The target was a Uma2 family endonuclease from Aphanizomenonaceae.

Target sequence: MPFYAIYEVEKSSVEVYHLVDGKYEKMPANERGHFPIPPMGVELGIQQDTEIPCLRWWTRDGEMLLTGNERADEQQRRADEQQQRADQERQQKEKLAAYLKSIGVNPDEIP

Starting minibinder sequence: SFFIEEMPEPDEDDPTFNDSRFRFVLPNGSEIPIIQKSSKGKKRELALKQAEELFESFLEQLRRR

The predicted pose of the binder on its target:
Amino acid sequence: MPFYAIYEVEKSSVEVYHLVDGKYEKMPANERGHFPIPPMGVELGIQQDTEIPCLRWWTRDGEMLLTGNERADEQQRRADEQQQRADQERQQKEKLAAYLKSIGVNPDEIP
Amino acid sequence: SFFIEEMPEPDEDDPTFNDSRFRFVLPNGSEIPIIQKSSKGKKRELALKQAEELFESFLEQLRRR
């Protein structure tokens, strides 16, 4: 089914047209604000959470498609955050144990 | 194969003369043209880079299937 899009970079807007009864008609955005492209199985939509909004593909569930580099960066960022949280939790447990010991409580003997 | 290419420039008197134009070409030979209205130099390069990233993210999705 033929489609075409007009993406205006300076306005951060996209229009999608699809062929209906021999004429191109403007497709309305769906409830996610995206434009489904059935032959590709994904949706066109603007990513708004960056300094320069850009045109992206989205799954039908509303998740943005990432490049391989973006996926690798996201996985690395999540691993770093998990490591940082684990370090903070260890430090908090060490501080609690030291405090309990300082007031005469053995942390290993708390029921 | 999927690929992206910049479309030919329109006639000089077309109001979209300075617009960037590219298309996604599907394996069945169908095309999805995308016209980017941002014709200034650096903004055209940005528009083409965004078009390439848009295409690459779609290819990454296909590799996962």

All structures and binding outcomes described here came from computational prediction, and none was measured.

The first variant carried Q61W in the binder's helix, where Gln61 had rested against target Leu65. Computed binding went up, and the variant became the parent sequence. Trp61 kept that contact and also reached target Val42, suggesting that a large aromatic ring covered this hydrophobic patch better than a polar amide.

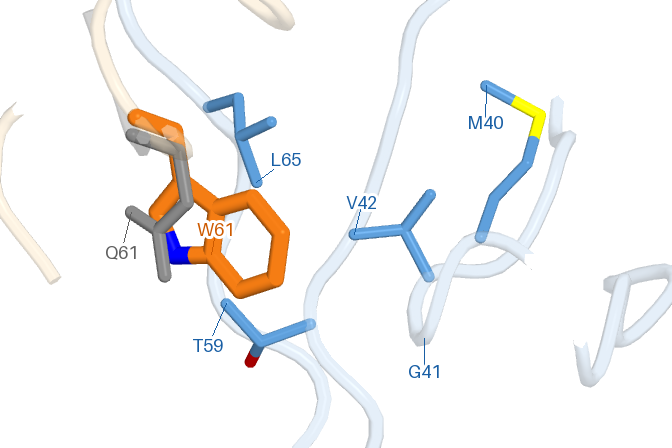
Q61W near target Val42 and Leu65, with the old side chain gray, the new one orange and target residues blue. In every panel, a dashed line is a polar contact in that particular model; only those that persist from model to model count as bonds in the text.

The next variant combined E31T, E53R and S57A. Strand residue Glu31 had grazed target Met1, while in the helix Glu53 had touched target Thr67 and Ser57 target Leu65. The variant was superior by the score, and all three mutations were retained. Thr31 brushed target Phe3, Arg53 lay against target Cys54 and Arg56 despite the latter's like charge, and Ala57 contacted target Leu65, Leu66 and Thr67. A small nonpolar residue plausibly suited the leucines, although no mutation could be credited individually.

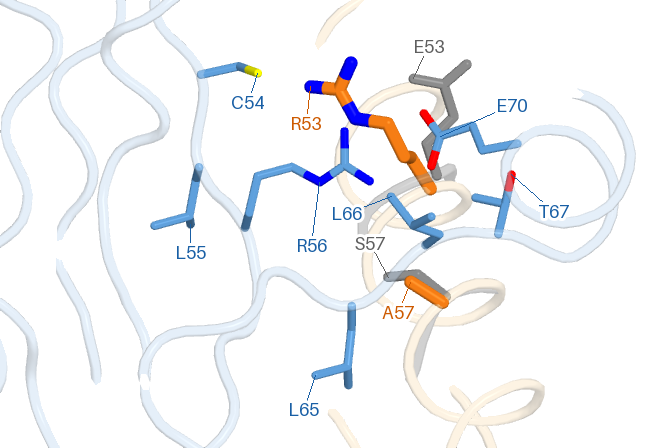
S57A and E53R near target Cys54, Arg56, Leu65, Leu66 and Thr67.

Q50M and L54M altered successive turns of the helix. Gln50 had only skimmed target Tyr7, whereas Leu54 had packed against target Leu55, Arg56 and Trp57, with a backbone hydrogen bond to the last. Computed binding rose, making this the new parent sequence. Met50 packed against target Tyr7 and Leu55, and Met54 kept its predecessor's three neighbors without the hydrogen bond. Together, the flexible nonpolar chains may have fitted this largely hydrophobic surface more closely.

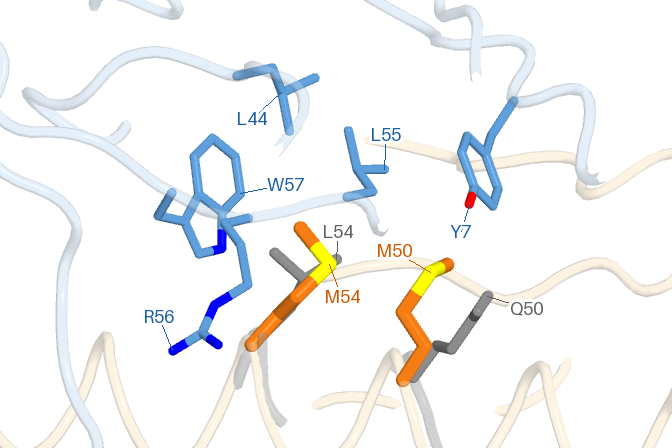
L54M and Q50M beside target Tyr7, Leu55, Arg56 and Trp57.

N28S changed a loop residue with no stable target contact, and Q36M changed a third-strand residue lying against target Tyr7 and Val9. By the score the pair was superior, and both mutations were carried forward. Ser28 made no lasting contact either, Met36 kept the same partners, and binder Lys40 now touched target Glu10. Methionine probably suited the ring and the valine better than glutamine, though its effect was not isolated.

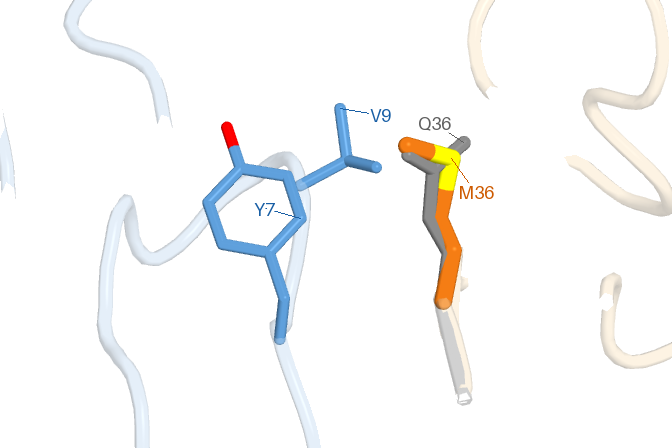
Q36M beside target Tyr7 and Val9.

K37Y was tested with K40R. In the third strand, binder Lys37 had touched target Ile6 and formed backbone hydrogen bonds with target Tyr7 and Val9, while loop residue Lys40 had met target Glu10. Computed binding fell sharply, so the parent sequence stood. Tyr37 kept the hydrogen bonds but exchanged target Ile6 for Glu8, and Arg40 still touched target Glu10. A rigid, uncharged ring may have fitted poorly near the acidic residue.

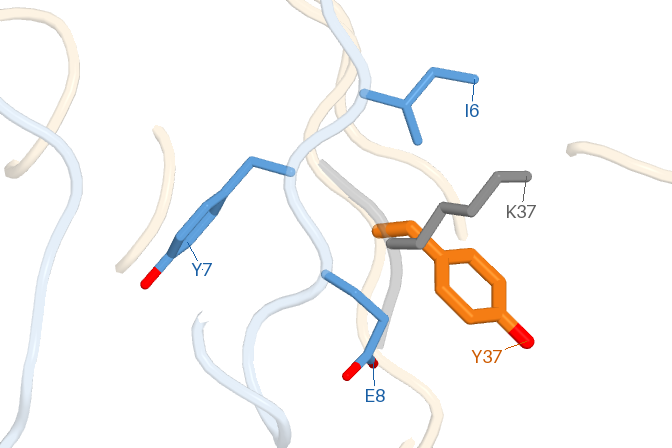
K37Y near target Ile6, Tyr7 and Glu8.

Another variant paired I32L with R63V. Strand residue Ile32 had packed against target Phe3, Ile37 and Met40, and helix residue Arg63 had sat near the like charge of target Arg71. It was inferior by the score and was set aside. Leu32 kept target Phe3 but traded the other two for Tyr4 and Trp57, and Val63 had no steady partner. Any relief of repulsion was perhaps outweighed by losing isoleucine's branched shape, which favors strands.

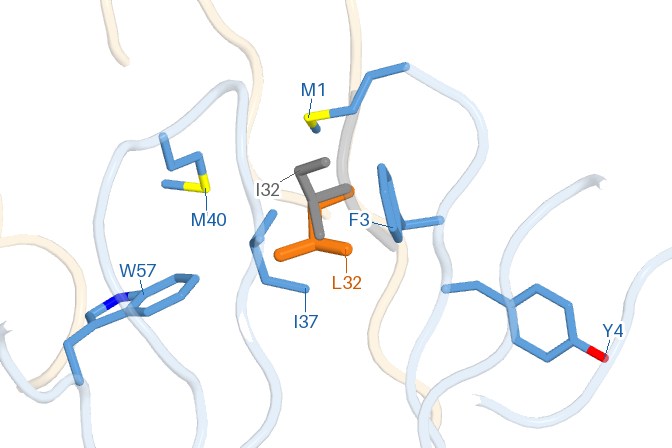
I32L among target Phe3, Tyr4, Ile37, Met40 and Trp57.

F2L, L26I and K37P were introduced together. Binder Phe2, in a loop, and Leu26, in the second strand, had both touched target Met40, with Leu26 also reaching target Pro39; Lys37 had paired with the target's strand. The variant proved far inferior by the score. Leu2 lost contact, Ile26 kept only target Met40, and Pro37 touched target Ile6 and Glu8 but made neither backbone hydrogen bond. Proline lacks an amide hydrogen, so broken strand pairing was a likely contributor.

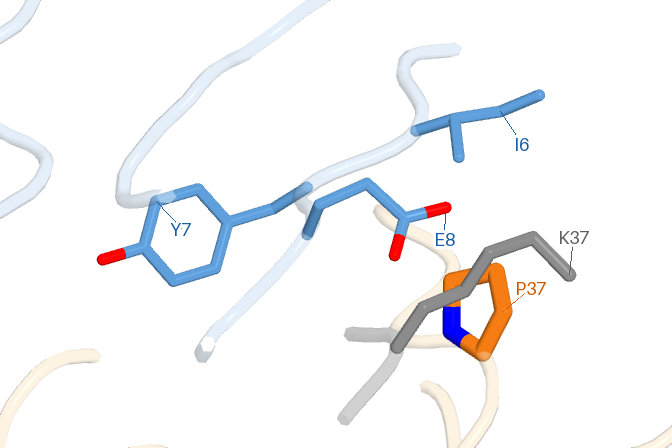
K37P near target Ile6, Tyr7 and Glu8.

K37R alone replaced the lysine that lay against target Ile6 and bonded to the backbone of target Tyr7 and Val9. Computed binding was essentially unchanged, and the lysine was kept. Arg37 reproduced all these contacts, suggesting that either long, flexible, positive side chain could serve here.

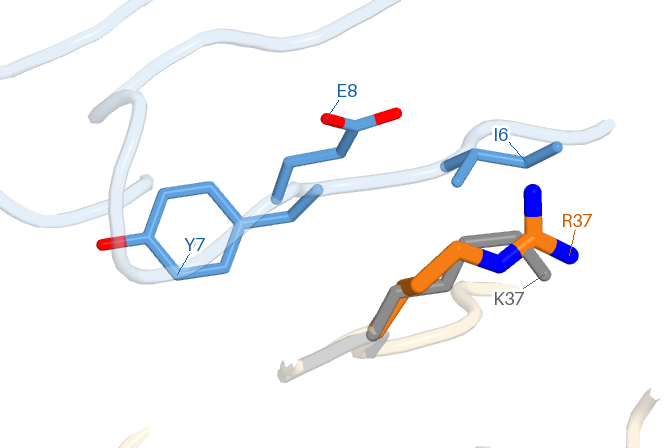
K37R near target Ile6, Tyr7 and Glu8.

S38M and E60Y followed. Loop residue Ser38 had touched target Val9 and hydrogen-bonded to target Glu10, while helix residue Glu60 had touched target Gly68 and formed a salt bridge with target Arg71. Computed binding went down steeply, and neither mutation was adopted. Met38 still met target Val9, and Tyr60 lay against target Gly68 and Arg71, but both polar interactions were gone. Packing alone apparently could not replace them.

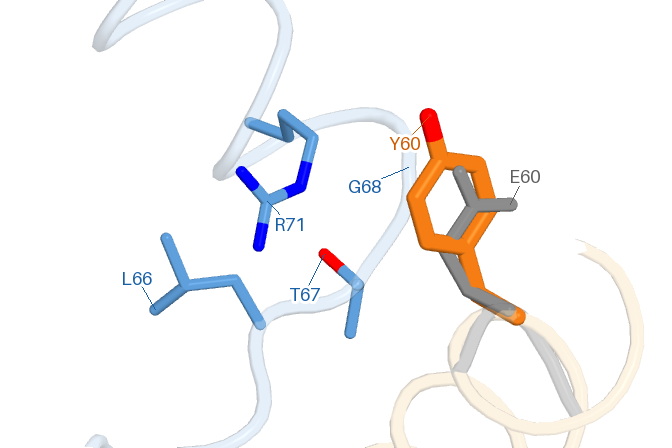
E60Y near target Gly68 and Arg71.

E56Y and R64W placed aromatic residues in the helix, where Glu56 had contacted target Thr67 and Arg64 had leaned on the similarly charged target Arg71. The score placed this variant below the parent sequence. Tyr56 made only glancing contact with the threonine, while Trp64 packed against the arginine. Weaker packing at position 56 may have mattered more than removing the like charge.

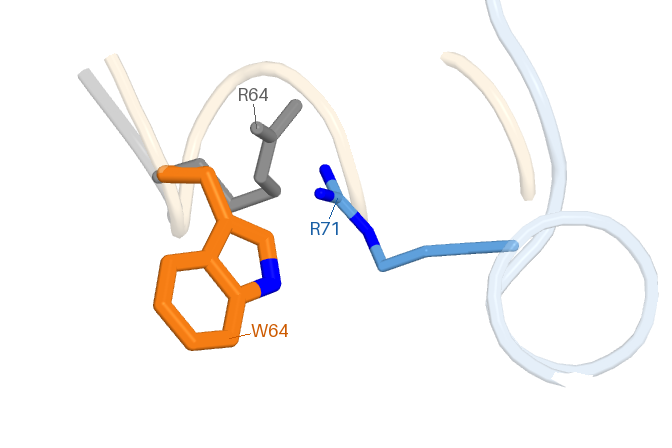
R64W beside target Arg71.

P33R was combined with K40I. Third-strand residue Pro33 had packed against target Met1 and Tyr4, with a backbone hydrogen bond to target Ala5, and binder Lys40 had touched target Glu10. A large drop in computed binding ruled the pair out. Arg33 added a backbone bond to target Phe3 but lost target Tyr4, and Ile40 scarcely reached the glutamate. Binder Ile32 also left target Met40, so the extra strand pairing may have come at the expense of hydrophobic packing.

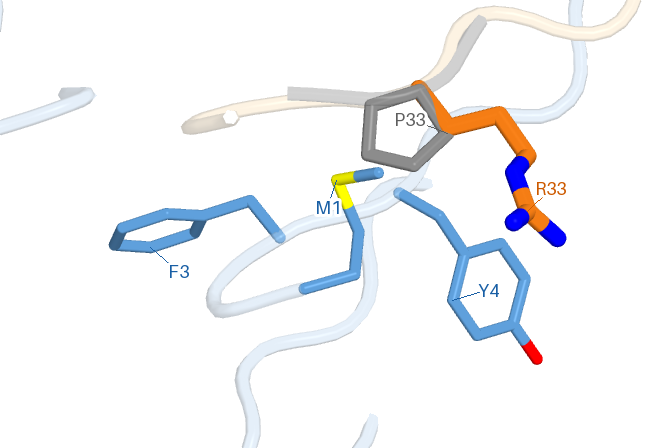
P33R near target Met1, Phe3 and Tyr4.

P33V, R53H and A57V came next. Binder Pro33 had contacted target Met1, Tyr4 and Ala5, Arg53 had adjoined target Arg56, and Ala57 had nestled against target Leu65, Leu66 and Thr67. This variant was markedly inferior by the score. Val33 gained the backbone bond to target Phe3 and lost target Tyr4, His53 added a hydrogen bond to target Glu70, and Val57 kept the same neighbors. Proline loss or crowding by Val57 could have been responsible.

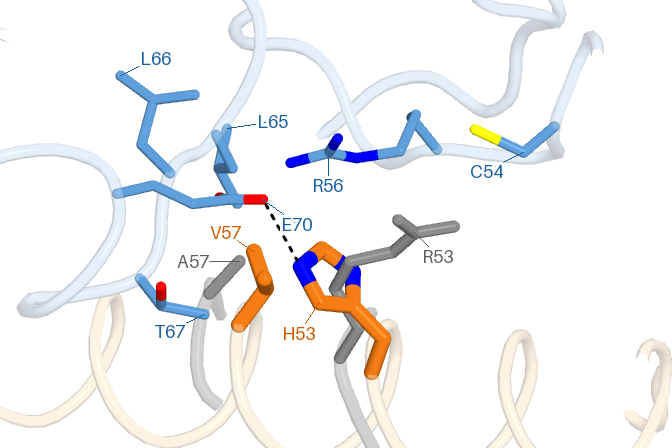
A57V and R53H near target Arg56, Leu65, Leu66, Thr67 and Glu70.

F24H changed a single second-strand residue, which had packed against target Met40 and Trp57. Computed binding dropped a long way, and phenylalanine stayed. His24 touched and hydrogen-bonded to the tryptophan but no longer reached the methionine. A smaller, polar ring seemed a poor substitute in this hydrophobic cluster.

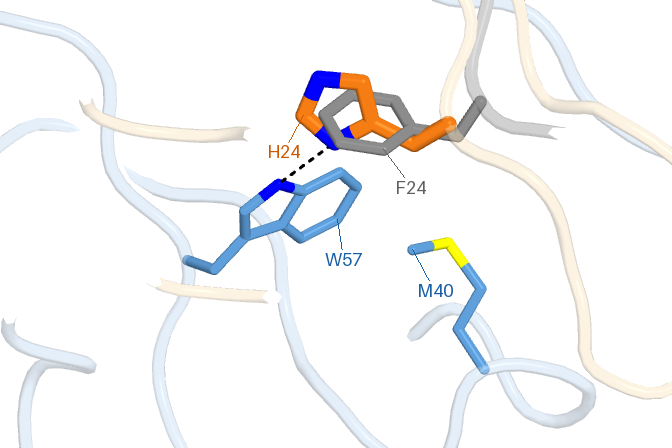
F24H beside target Met40 and Trp57.

P33E and K40R replaced the binder proline lying against target Met1 and Tyr4 and the lysine touching target Glu10. By the score, the result was much inferior to the parent sequence. Glu33 bonded to the backbone of target Phe3 and Ala5 but lost target Tyr4, Arg40 only grazed the glutamate, and binder Ile32 again left target Met40. Similar changes with opposite charges at position 33 pointed to the missing proline more than to charge.

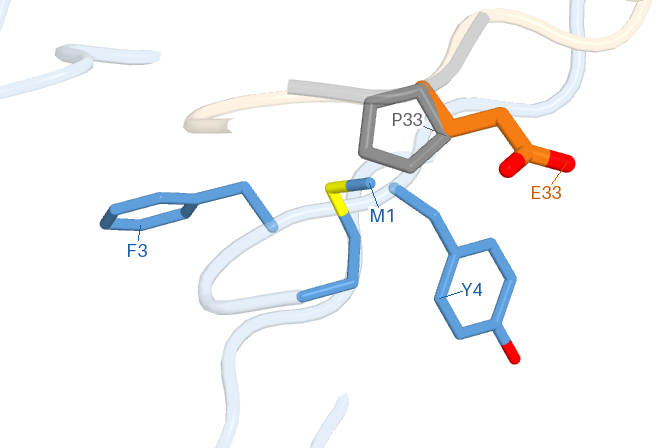
P33E near target Met1, Phe3 and Tyr4.

P33A and R53I removed the binder's proline ring from beside target Met1 and Tyr4, and its positive charge from beside target Arg56. Computed binding went down, leaving the parent sequence in place. Ile53 still packed against that arginine, while Ala33 showed the familiar gain of a backbone bond to target Phe3 and loss of target Tyr4. Why this decline was milder than with other replacements of Pro33 was unclear.

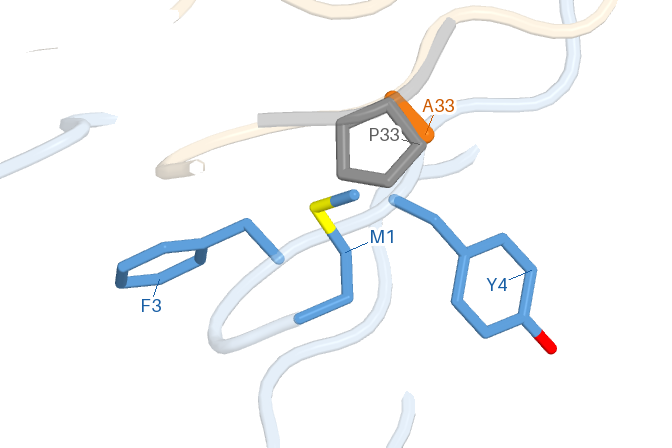
P33A near target Met1, Phe3 and Tyr4.

In the variant with S39V and E60K, the residues replaced were loop Ser39, which had made a backbone hydrogen bond to target Glu10, and Glu60, the salt-bridge partner of target Arg71. It scored as far inferior. Val39 packed against target Val9 without that hydrogen bond, and Lys60 merely brushed target Leu66 and Gly68. Binder Lys37 also lost its backbone bond to target Val9. As with E60Y, the missing salt bridge probably contributed, although each variant also changed the loop.

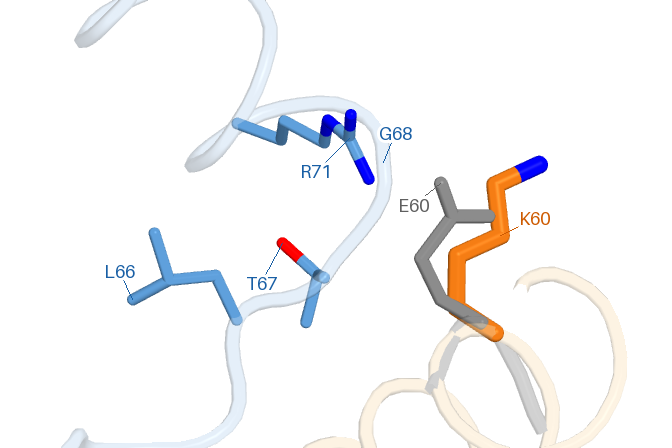
E60K near target Leu66, Gly68 and Arg71.

P33V was then paired with M50Q, which restored the starting residue where binder Met50 had packed against target Tyr7 and Leu55; Pro33 had lain against target Met1 and Tyr4. Computed binding declined greatly, and both mutations were discarded. Val33 again lost target Tyr4, and Gln50 made only faint contact with target Tyr7, Cys54 and Leu55. This was consistent with a preference for methionine, but the two effects could not be separated.

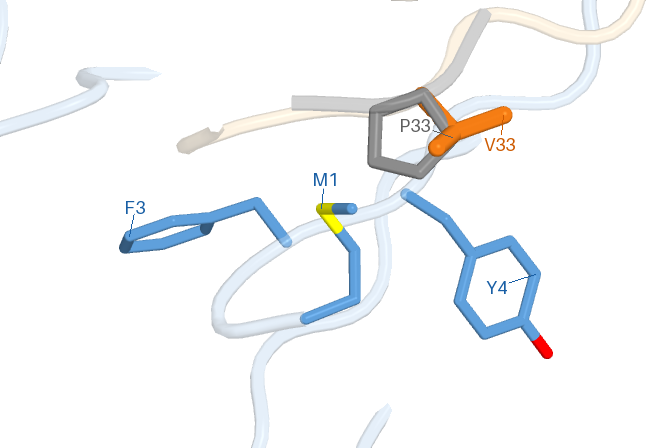
P33V near target Met1, Phe3 and Tyr4.

M54E put a charge in the helix where binder Met54 had packed against target Leu55, Arg56 and Trp57. The variant was inferior by a wide margin on the score. Glu54 formed a salt bridge with target Arg56 and a hydrogen bond to the backbone of target Trp57, but both it and binder Ile34 lost target Leu55. The polar gains probably did not repay the lost packing and the cost of drawing a carboxylate out of water.

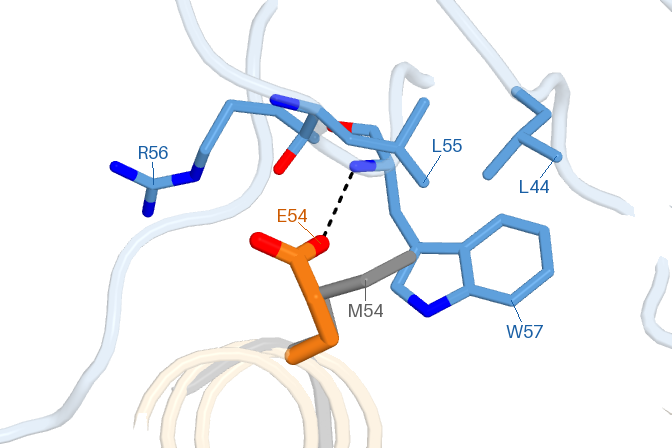
M54E near target Leu55, Arg56 and Trp57.

K37F substituted an aromatic ring for the binder lysine that had touched target Ile6 and paired with target Tyr7 and Val9. Computed binding went down heavily, and the mutation was rejected. Phe37 packed against target Tyr7 without either backbone bond, and binder Leu26 and Ile34 lost their hydrophobic contacts. Together with the tyrosine, proline and arginine variants, this suggested that the position needed a flexible, positive side chain.

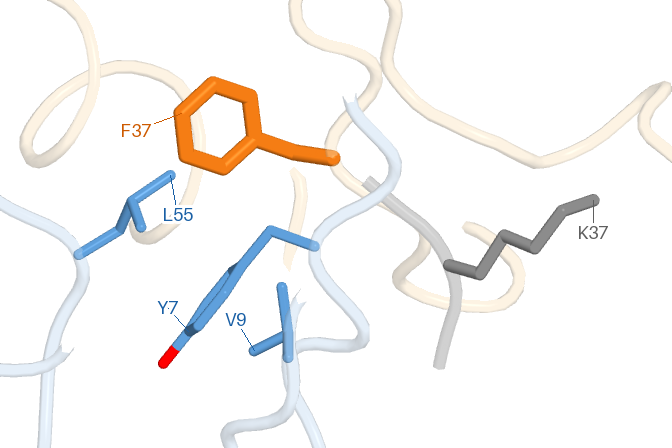
K37F near target Tyr7, Val9 and Leu55, with the old binder overlaid on the new pose.

The best design was therefore the fourth variant, which carried N28S, E31T, Q36M, Q50M, E53R, L54M, S57A and Q61W. It was far superior to the starting design by the score, and its interface was predicted with confidence.

Final sequence: SFFIEEMPEPDEDDPTFNDSRFRFVLPSGSTIPIIMKSSKGKKRELALKMAERMFEAFLEWLRRR

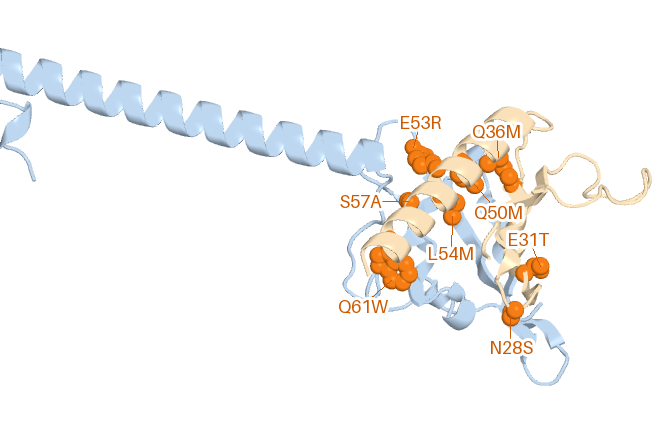
The final complex, with the target pale blue, the binder pale orange and side chains that differ from the start shown as orange spheres.

The predictions favored a binder whose third strand paired with the backbone of target Ala5, Tyr7 and Val9, with isoleucine at binder position 32, proline at 33, methionine at 36 and lysine or arginine at 37. They also favored hydrophobic cover from the binder: Phe24 against target Met40 and Trp57, Met50 and Met54 around target Leu55, a small Ala57 beside target Leu65 to Thr67, and Trp61 over target Val42 and Leu65. At the edges, they preferred polar binder residues at 38 to 40 near target Glu10, and Glu60 opposite target Arg71. Several of these preferences rested on combined mutations, whereas those at 24, 37, 54 and 61 had support from single ones. The changes to avoid, according to the predictions, were a ring at 37, replacement of Pro33, loss of the acid at 60, and polar residues at 24 or 54, even when these offered a new hydrogen bond or salt bridge.